# A minibinder against FlgB

The target was the flagellar basal body rod protein FlgB from Clostridia.

Target sequence: MTNSSIDILSKMMTASTIRHKVHSNNIANINTPNYKRQIVSFEEELRKAVSTNKDTLPLKITNNRHIGSSLNIEPTVLEDKTTSMRTDNNNVDLDLELALLAENTIKFNVLTQSLSQQFGLLRSAIRGGR

Starting binder sequence: SEYIKDLLKVFANIVFVRYIGGGNEEILDKILEQVKELTEEMADSPQGKKILELIEIYQNGDPDEVFEEVYEKIMELLNQ

In silico complex, binder last:
């Protein structure tokens, strides 16, 4: 019952970390001609995604599989192929990417605080059951 | 018990997050210590003892060097 909350929060923490990396990579490619920004898909699209642009993720372990989650909700990095008015065909919007990084940092902090709170509840349940 | 599996999932996520180079390392260390303490309070089982062994291996090693061994063993325990 409450154990699903701990698992979900830790998965959201992982997704937040992947988002941070993806948006940082987009910013690092602000001057790369023809670069198309990456985004993280987490929900229904992720469960049904057959193809992902794995070449843009700095993952060294299992390149052909999502790394384990018991709830079958796994983040996937996708390319946003929206056209750009930039002459170099790069569609990165620096202000947008920075705003998404800031939002994501706040989400990560909230998730870790929530997880610590759930550990406190679990600890109380263990000690009360003795 | 059912909570042991959730703690193992959190451990897997910490190991993965640390490997991809994200997250605040101090926060991740604090969360892992909480996982370890909670597992110790429930560690009358062979599963709990195995999880504690893996946490010790991970904490005493270089995260990049021990990642594949630790993560694969966590996934094996989760899939049993």
């Amino acid at each position: 019952m409450t154990n699903s909350s701990i698992d979900i929060l830790s998965k959201m923490m992982t997704a937040s970390t992947i988002r941070h990396k993806v948006h940082s990579n987009n910013i690092a490619n602000i001057n790369t001609p023809n670069y198309k920004r990456q985004i993280v898909s987490f929900e229904e699209e992720l469960r049904k995604a057959v193809s992902t642009n794995k070449d843009t993720l700095p993952l060294k372990i299992t390149n052909n599989r999502h790394i384990g989650s018991s709830l079958n909700i796994e983040p996937t990095v996708l390319e946003d192929k929206t056209t750009s008015m930039r002459t170099d065909n790069n569609n990165v919007d620096l202000d947008l990417e920075l705003a998404l990084l800031a939002e994501n940092t706040i989400k990560f902090n909230v998730l870790t605080q929530s997880l610590s709170q759930q550990f406190g509840l679990l600890r109380s349940a263990i000690r009360g059951g003795r | 018990s059912e909570y042991i599996k959730d703690l193992l999932k959190v451990f897997a996520n910490i190991v993965f997050v640390r490997y991809i180079g994200g997250g605040n390392e101090e926060i991740l260390d604090k969360i892992l210590e909480q996982v370890k303490e909670l597992t110790e309070e429930m560690a009358d089982s062979p599963q709990g003892k195995k999880i504690l062994e893996l946490i010790e291996i991970y904490q005493n090693g270089d995260p990049d060097e021990v990642f594949e061994e630790v993560y694969e063993k966590i996934m094996e325990l989760l899939n049993q």

All structures here were modeled, so every effect on binding should be read as a prediction rather than a measurement.

## Around the target's Phe119 and Ser10

We began with the binder swap Leu38→Asp, and this mutant was predicted to associate far less readily than the starting design, our initial parent sequence. On the binder's second helix, Leu38 had rested against the target's Phe119, Leu122 and Arg123. With aspartate, the binder could not be placed reliably. A short, charged side chain probably suited that largely hydrophobic patch poorly, even with an arginine nearby.

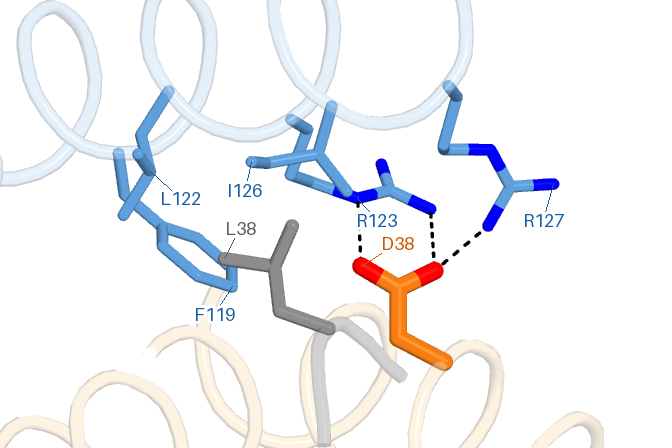
Leu38→Asp beside the target's Phe119, Leu122 and Arg123, with the old side chain gray, the new one orange and target residues blue. In every panel, a dashed line is a polar contact in that particular model; only those that persist from model to model count as bonds in the text.

Ile14→Val + Leu38→Ser seemed to diminish predicted affinity. The binder's Ile14 had only grazed the target's Met13, and again the bound arrangement was uncertain. Serine offers little to cover the target's Phe119 and Leu122, making it the likelier culprit, though the swaps were not separated.

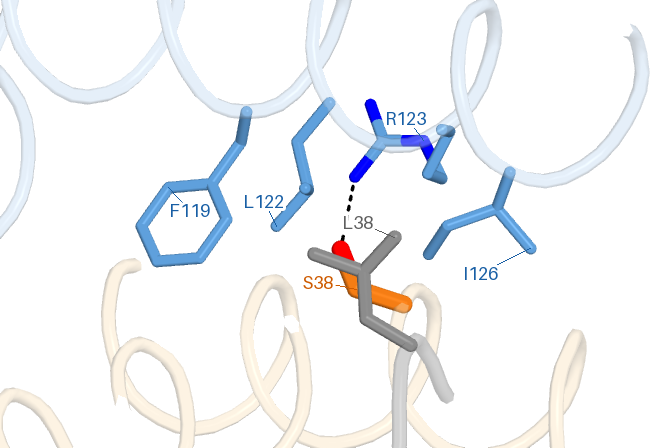
Leu38→Ser with the target's Phe119, Leu122, Arg123 and Ile126.

Following Asp6→Glu + Asn13→Glu, the modeled complex was much less stable. On the binder's first helix, Asp6 had touched the target's Asn3, while Asn13 had hydrogen-bonded to the target's Ser10 and Thr14. No dependable placement emerged. Glutamate is longer than asparagine and lacks its side-chain hydrogen-bond donor, which may have spoiled that fit.

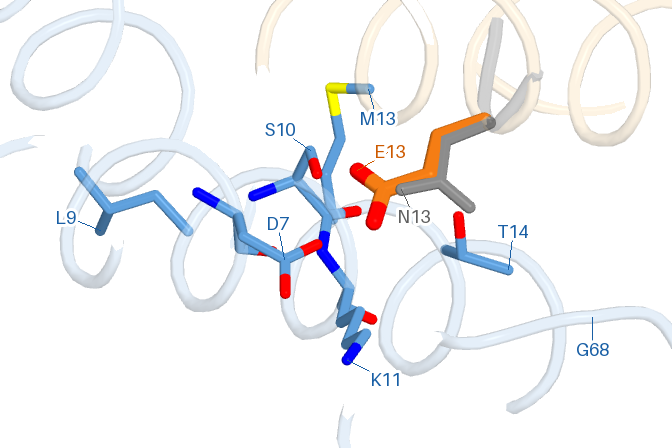
Asn13→Glu near the target's Ser10, Lys11 and Thr14, with the mutant laid onto the earlier design's pose.

For Asn13→Leu + Glu41→Gln, the interface was predicted to bind far worse. Leucine could not make Asn13's side-chain hydrogen bonds, and glutamine removed the charge behind the binder's salt bridge to the target's Arg127. Either loss could have mattered, and the model was too uncertain to show the new contacts.

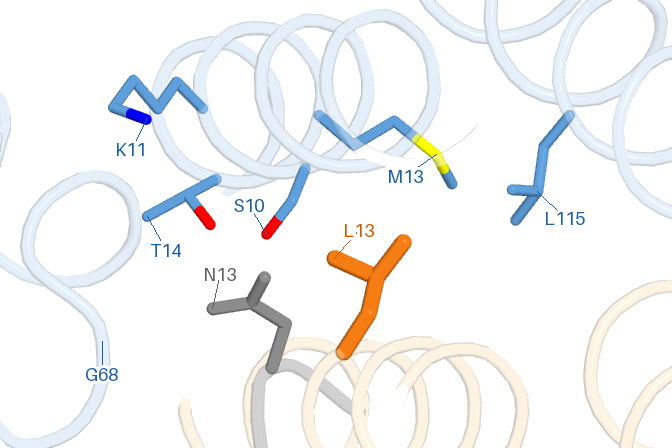
Asn13→Leu among the target's Ser10, Lys11, Met13 and Thr14.

## Along the binder's first helix and across to the second

For Phe16→Lys + Val17→Ala, the computed outcome was positive for binding. The binder's Phe16 had lain against the target's Thr14 and Ile18, and Lys16 kept only Thr14. The binder's Val17 had touched the target's Thr14 and Thr17, and Ala17 kept only Thr17. Meanwhile, the binder's Asn24 reached the target's Phe108. Shedding bulk may have let the helix settle more comfortably, although neither swap could claim the credit alone. This mutant became the parent sequence.

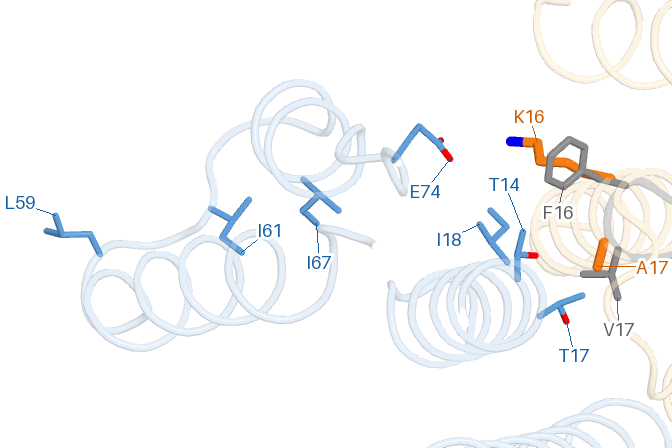
Phe16→Lys + Val17→Ala facing the target's Thr14, Thr17 and Ile18.

The Lys9→Phe + Leu38→Ile mutant was expected to associate less readily than that parent. The binder's Lys9 had only skimmed the target's Asp7 and Ser10, and phenylalanine did little more, also brushing Ser69. Ile38 kept the target's Phe119 and Arg123 and added Leu122. Lost contacts did not explain the decline, but an aromatic ring may have been poorly suited to the polar surroundings of position 9.

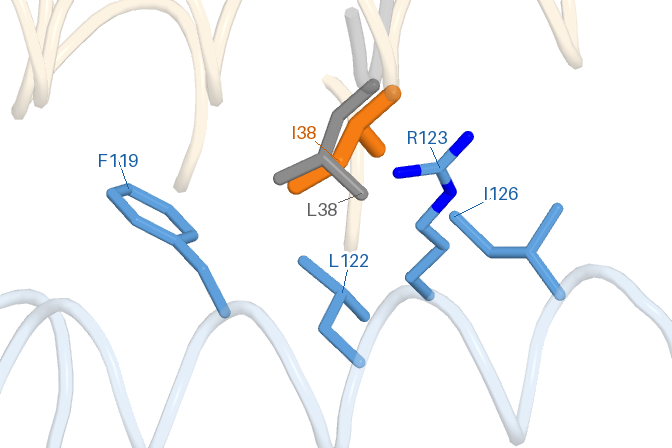
Leu38→Ile with the target's Phe119, Leu122, Arg123 and Ile126.

Asp6→Glu + Val10→Ala appeared to enhance affinity in the model. Where the binder's Asp6 had made only glancing contacts, the longer glutamate settled against the target's Asn3. Ala10 gave up valine's contact with the target's Ser10 but kept Phe119. Elsewhere, the binder's Ala17 and Asn24 lost the target's Thr17 and Phe108, respectively. Longer reach at 6 or less crowding at 10 might have helped, and both swaps joined the parent sequence.

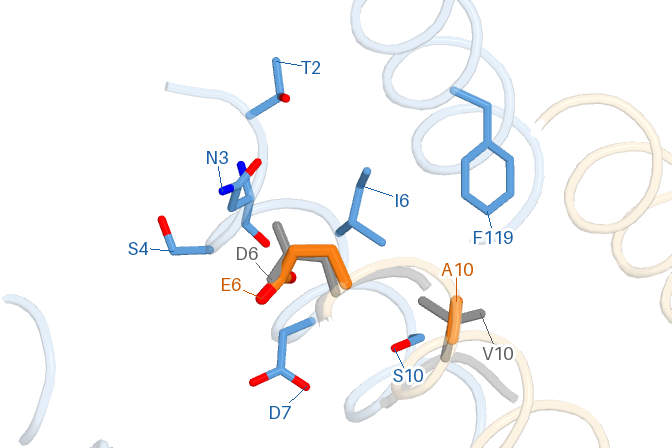
Asp6→Glu + Val10→Ala near the target's Asn3, Ser10 and Phe119.

After Lys9→Ile + Ile31→His, the complex was predicted to be less stable. Ile9 still touched the target's Asp7, but without lysine's complementary charge. His31 retained the target's Thr112 and Phe119 and added Leu115, yet the binder's Ile27 and Leu28 both lost the target's Phe108. A polar ring in this mostly nonpolar site may have unsettled the second helix.

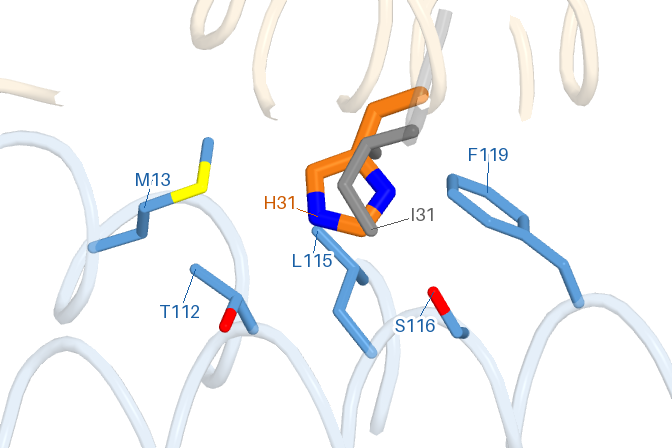
Ile31→His among the target's Thr112, Leu115, Ser116 and Phe119.

With Asn13→Ser + Ala17→Tyr, the modeled interface bound far worse. The binder's Asn13 had hydrogen-bonded to the target's Ser10, with a backbone hydrogen bond to Thr14 as well, whereas serine merely touched the target's Met13. Tyr17 reached the target's Thr17 and Phe108 instead of Thr14, and the whole binder shifted. Lost hydrogen bonds and added bulk were both plausible causes.

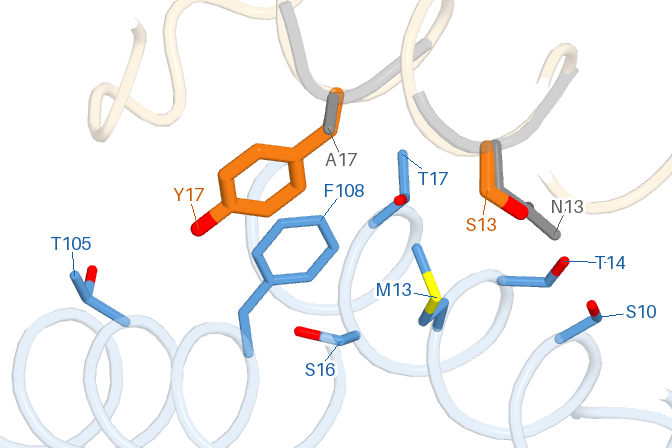
Asn13→Ser + Ala17→Tyr near the target's Ser10, Met13, Thr14, Thr17 and Phe108, with the old binder laid onto the new pose.

Against the parent sequence, Asn13→Tyr + Met42→Glu was computed to be strongly negative for binding. Tyr13 leaned on the target's Ser10 and Met13 without reproducing asparagine's hydrogen bonds. The binder's Met42 had covered the target's Ile126, which glutamate hardly reached. The mutant thus gave up both a polar fit and a hydrophobic one.

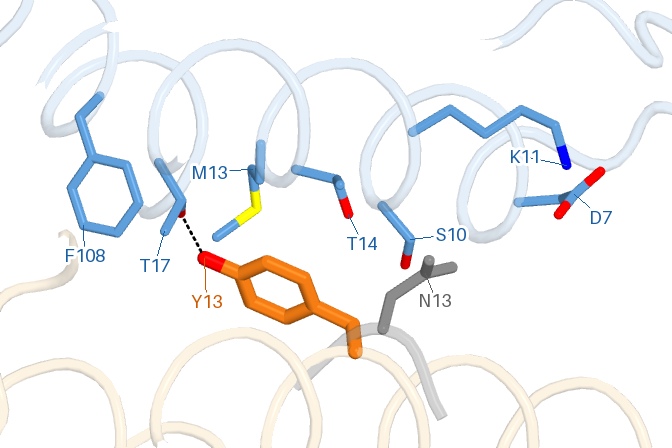
Asn13→Tyr beside the target's Ser10, Lys11, Met13 and Thr14.

The Lys9→Ile + Gly21→Pro mutant was predicted to associate less readily. Position 9 moved from the target's Asp7 to Ser10. In the binder's loop, Gly21 had brushed the target's Lys21, while proline met His20. The binder shifted, and its Asn13 exchanged a hydrogen bond with the target's Ser10 for one with Thr14. Either the lost charge or a stiffer loop could have been responsible.

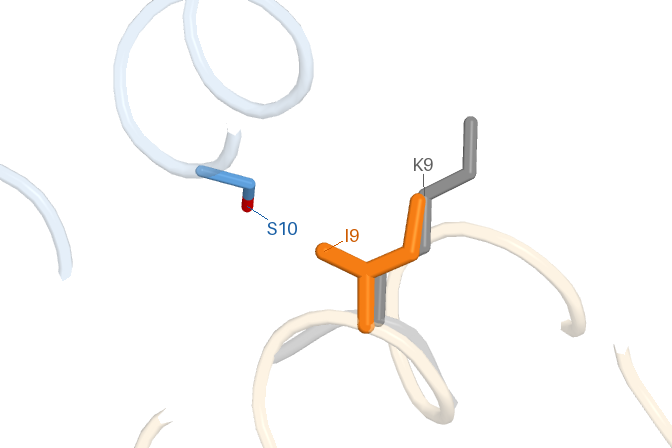
Lys9→Ile beside the target's Ser10, with the old binder laid onto the new pose.

## The second helix opposite the target's Ser116 and Phe119

Leu28→Phe + Gln34→Met seemed to diminish predicted affinity sharply. Phe28 touched the target's Met13 and Phe108, as leucine had. Met34 stayed against the target's Ser116 and Phe119 but could not preserve glutamine's hydrogen bond to Ser116. The binder's Asn13 also switched its hydrogen bonding from the target's Ser10 to Asp7, and its Ile31 lost the target's Thr112. The larger ring, the missing hydrogen bond, or both may have disturbed the fit.

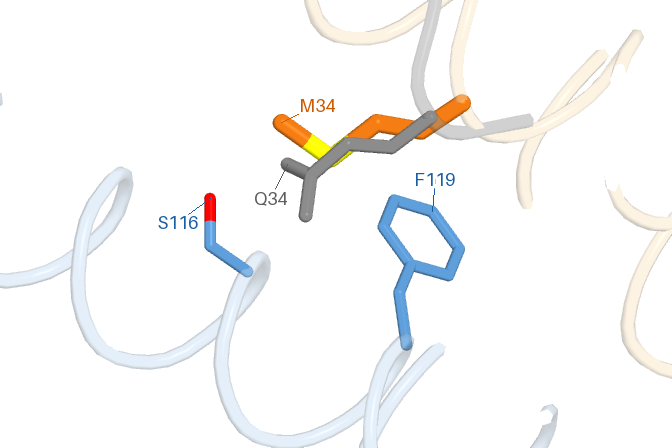
Gln34→Met with the target's Ser116 and Phe119.

Following Gln34→Glu + Leu38→Val, the modeled complex was about equally stable, and the parent sequence was retained. Glu34 preserved the hydrogen bond to the target's Ser116, though it lost Phe119. Val38 kept the target's Phe119 and traded Arg123 for Leu122. Each position apparently kept its essential chemistry, polar at 34 and hydrophobic at 38.

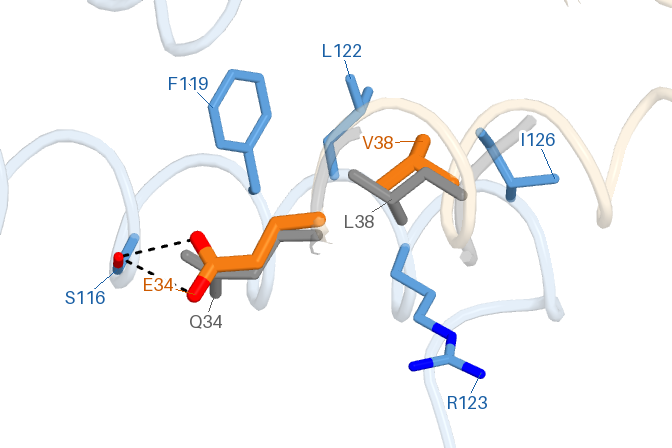
Gln34→Glu + Leu38→Val facing the target's Ser116, Phe119, Leu122 and Arg123.

For Leu38→Ile alone, the interface was predicted to bind much as before, and the swap was not kept. Isoleucine met the target's Phe119 and Arg123 just as leucine had. This pointed to Lys9→Phe as the liability in the earlier pairing, although that mutant had a different parent sequence.

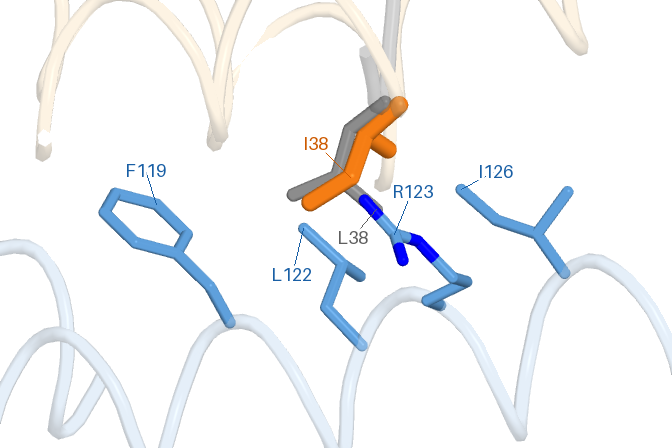
Leu38→Ile against the target's Phe119 and Arg123, with Leu122 and Ile126 also drawn.

## Around the target's Thr14 and Thr112

The computed outcome of Glu6→Asp + Ile20→Asn was essentially flat for binding, so the parent sequence stood. Asp6 lost the target's Asn3 and only grazed Ser4 and Ile6. The binder's Ile20 had lain against the target's Thr17 and Ile18, while Asn20 kept Ile18 and gained a backbone hydrogen bond to the target's Lys21. Either both positions were tolerant, or a gain offset a loss.

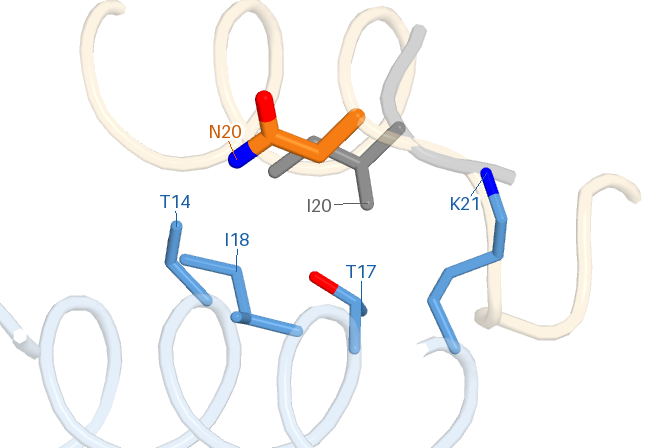
Ile20→Asn near the target's Thr17, Ile18 and Lys21.

The Ala17→Leu mutant was expected to associate far less readily. Leucine kept alanine's contact with the target's Thr14 and added Met13, but the binder's Asn13 lost the target's Lys11 and its backbone hydrogen bond to Thr14. The binder's Lys16 also came away from that threonine. New contacts from the binder's residues 20 and 24 did not compensate. This single swap suggested that position 17 had little room for bulk, consistent with the tyrosine mutant.

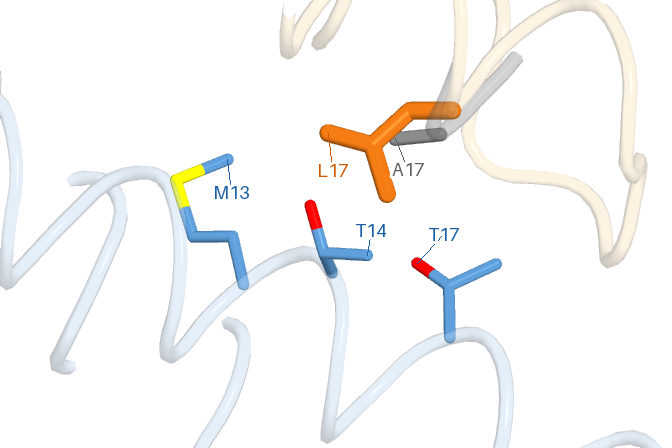
Ala17→Leu among the target's Met13, Thr14 and Thr17.

Ile31→Leu seemed to enhance predicted affinity. The binder's isoleucine had contacted the target's Thr112 and Phe119, and leucine kept both while also reaching Leu115 and Ser116. Branching farther from the backbone probably let it fill the site better, without histidine's polarity. This swap was carried forward.

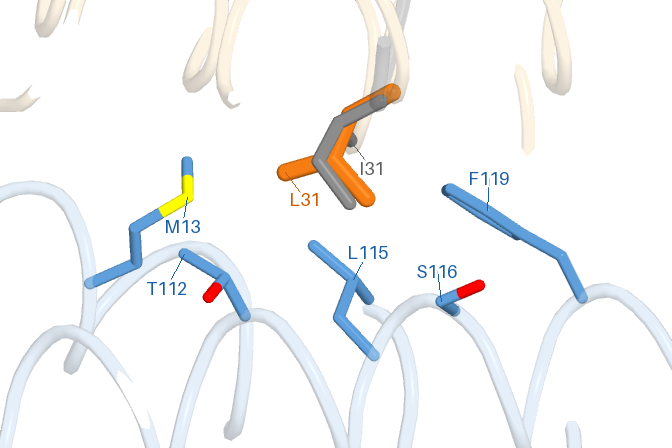
Ile31→Leu among the target's Thr112, Leu115, Ser116 and Phe119.

## The whole interface

That last mutant was the best design overall, combining Asp6→Glu + Val10→Ala + Phe16→Lys + Val17→Ala + Ile31→Leu. It was predicted to bind far better than the starting design, with a confidently modeled interface.

Final binder sequence: SEYIKELLKAFANIVKARYIGGGNEEILDKLLEQVKELTEEMADSPQGKKILELIEIYQNGDPDEVFEEVYEKIMELLNQ

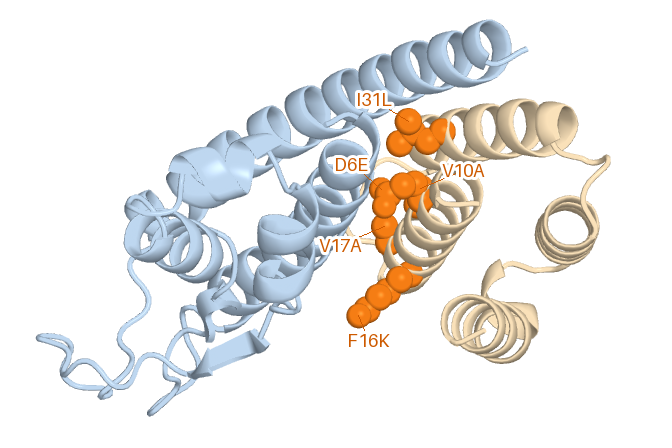
The final complex, with the target pale blue, the binder pale orange and side chains that differ from the start as orange spheres.

The predictions favored hydrophobic cover for the target's helical face from Phe108 to Ile126, centered on Phe119. On the binder, that meant leucine at 31 and an aliphatic residue at 38, where leucine, isoleucine and, in a paired swap, valine all served. The binder's Tyr3, Leu7, Ile27, Leu28, Val35 and Met42 completed this surface. Alongside it, the models favored a hydrogen-bonding partner at binder position 34 for the target's Ser116, while the binder's Glu37 and Glu41 formed salt bridges with the target's Arg123 and Arg127.

Against the target's stretch from Asp7 to Thr14, the predictions favored keeping the binder's Lys9 and Asn13. Every mutant that replaced either fared worse, though each also carried a second swap. Small side chains suited binder positions 10 and 17, with alanines adopted alongside Glu6 and Lys16. The choices the models most clearly disfavored were bulk at 17, aspartate at 38, and combinations that removed the hydrogen bonds at 13 or 34.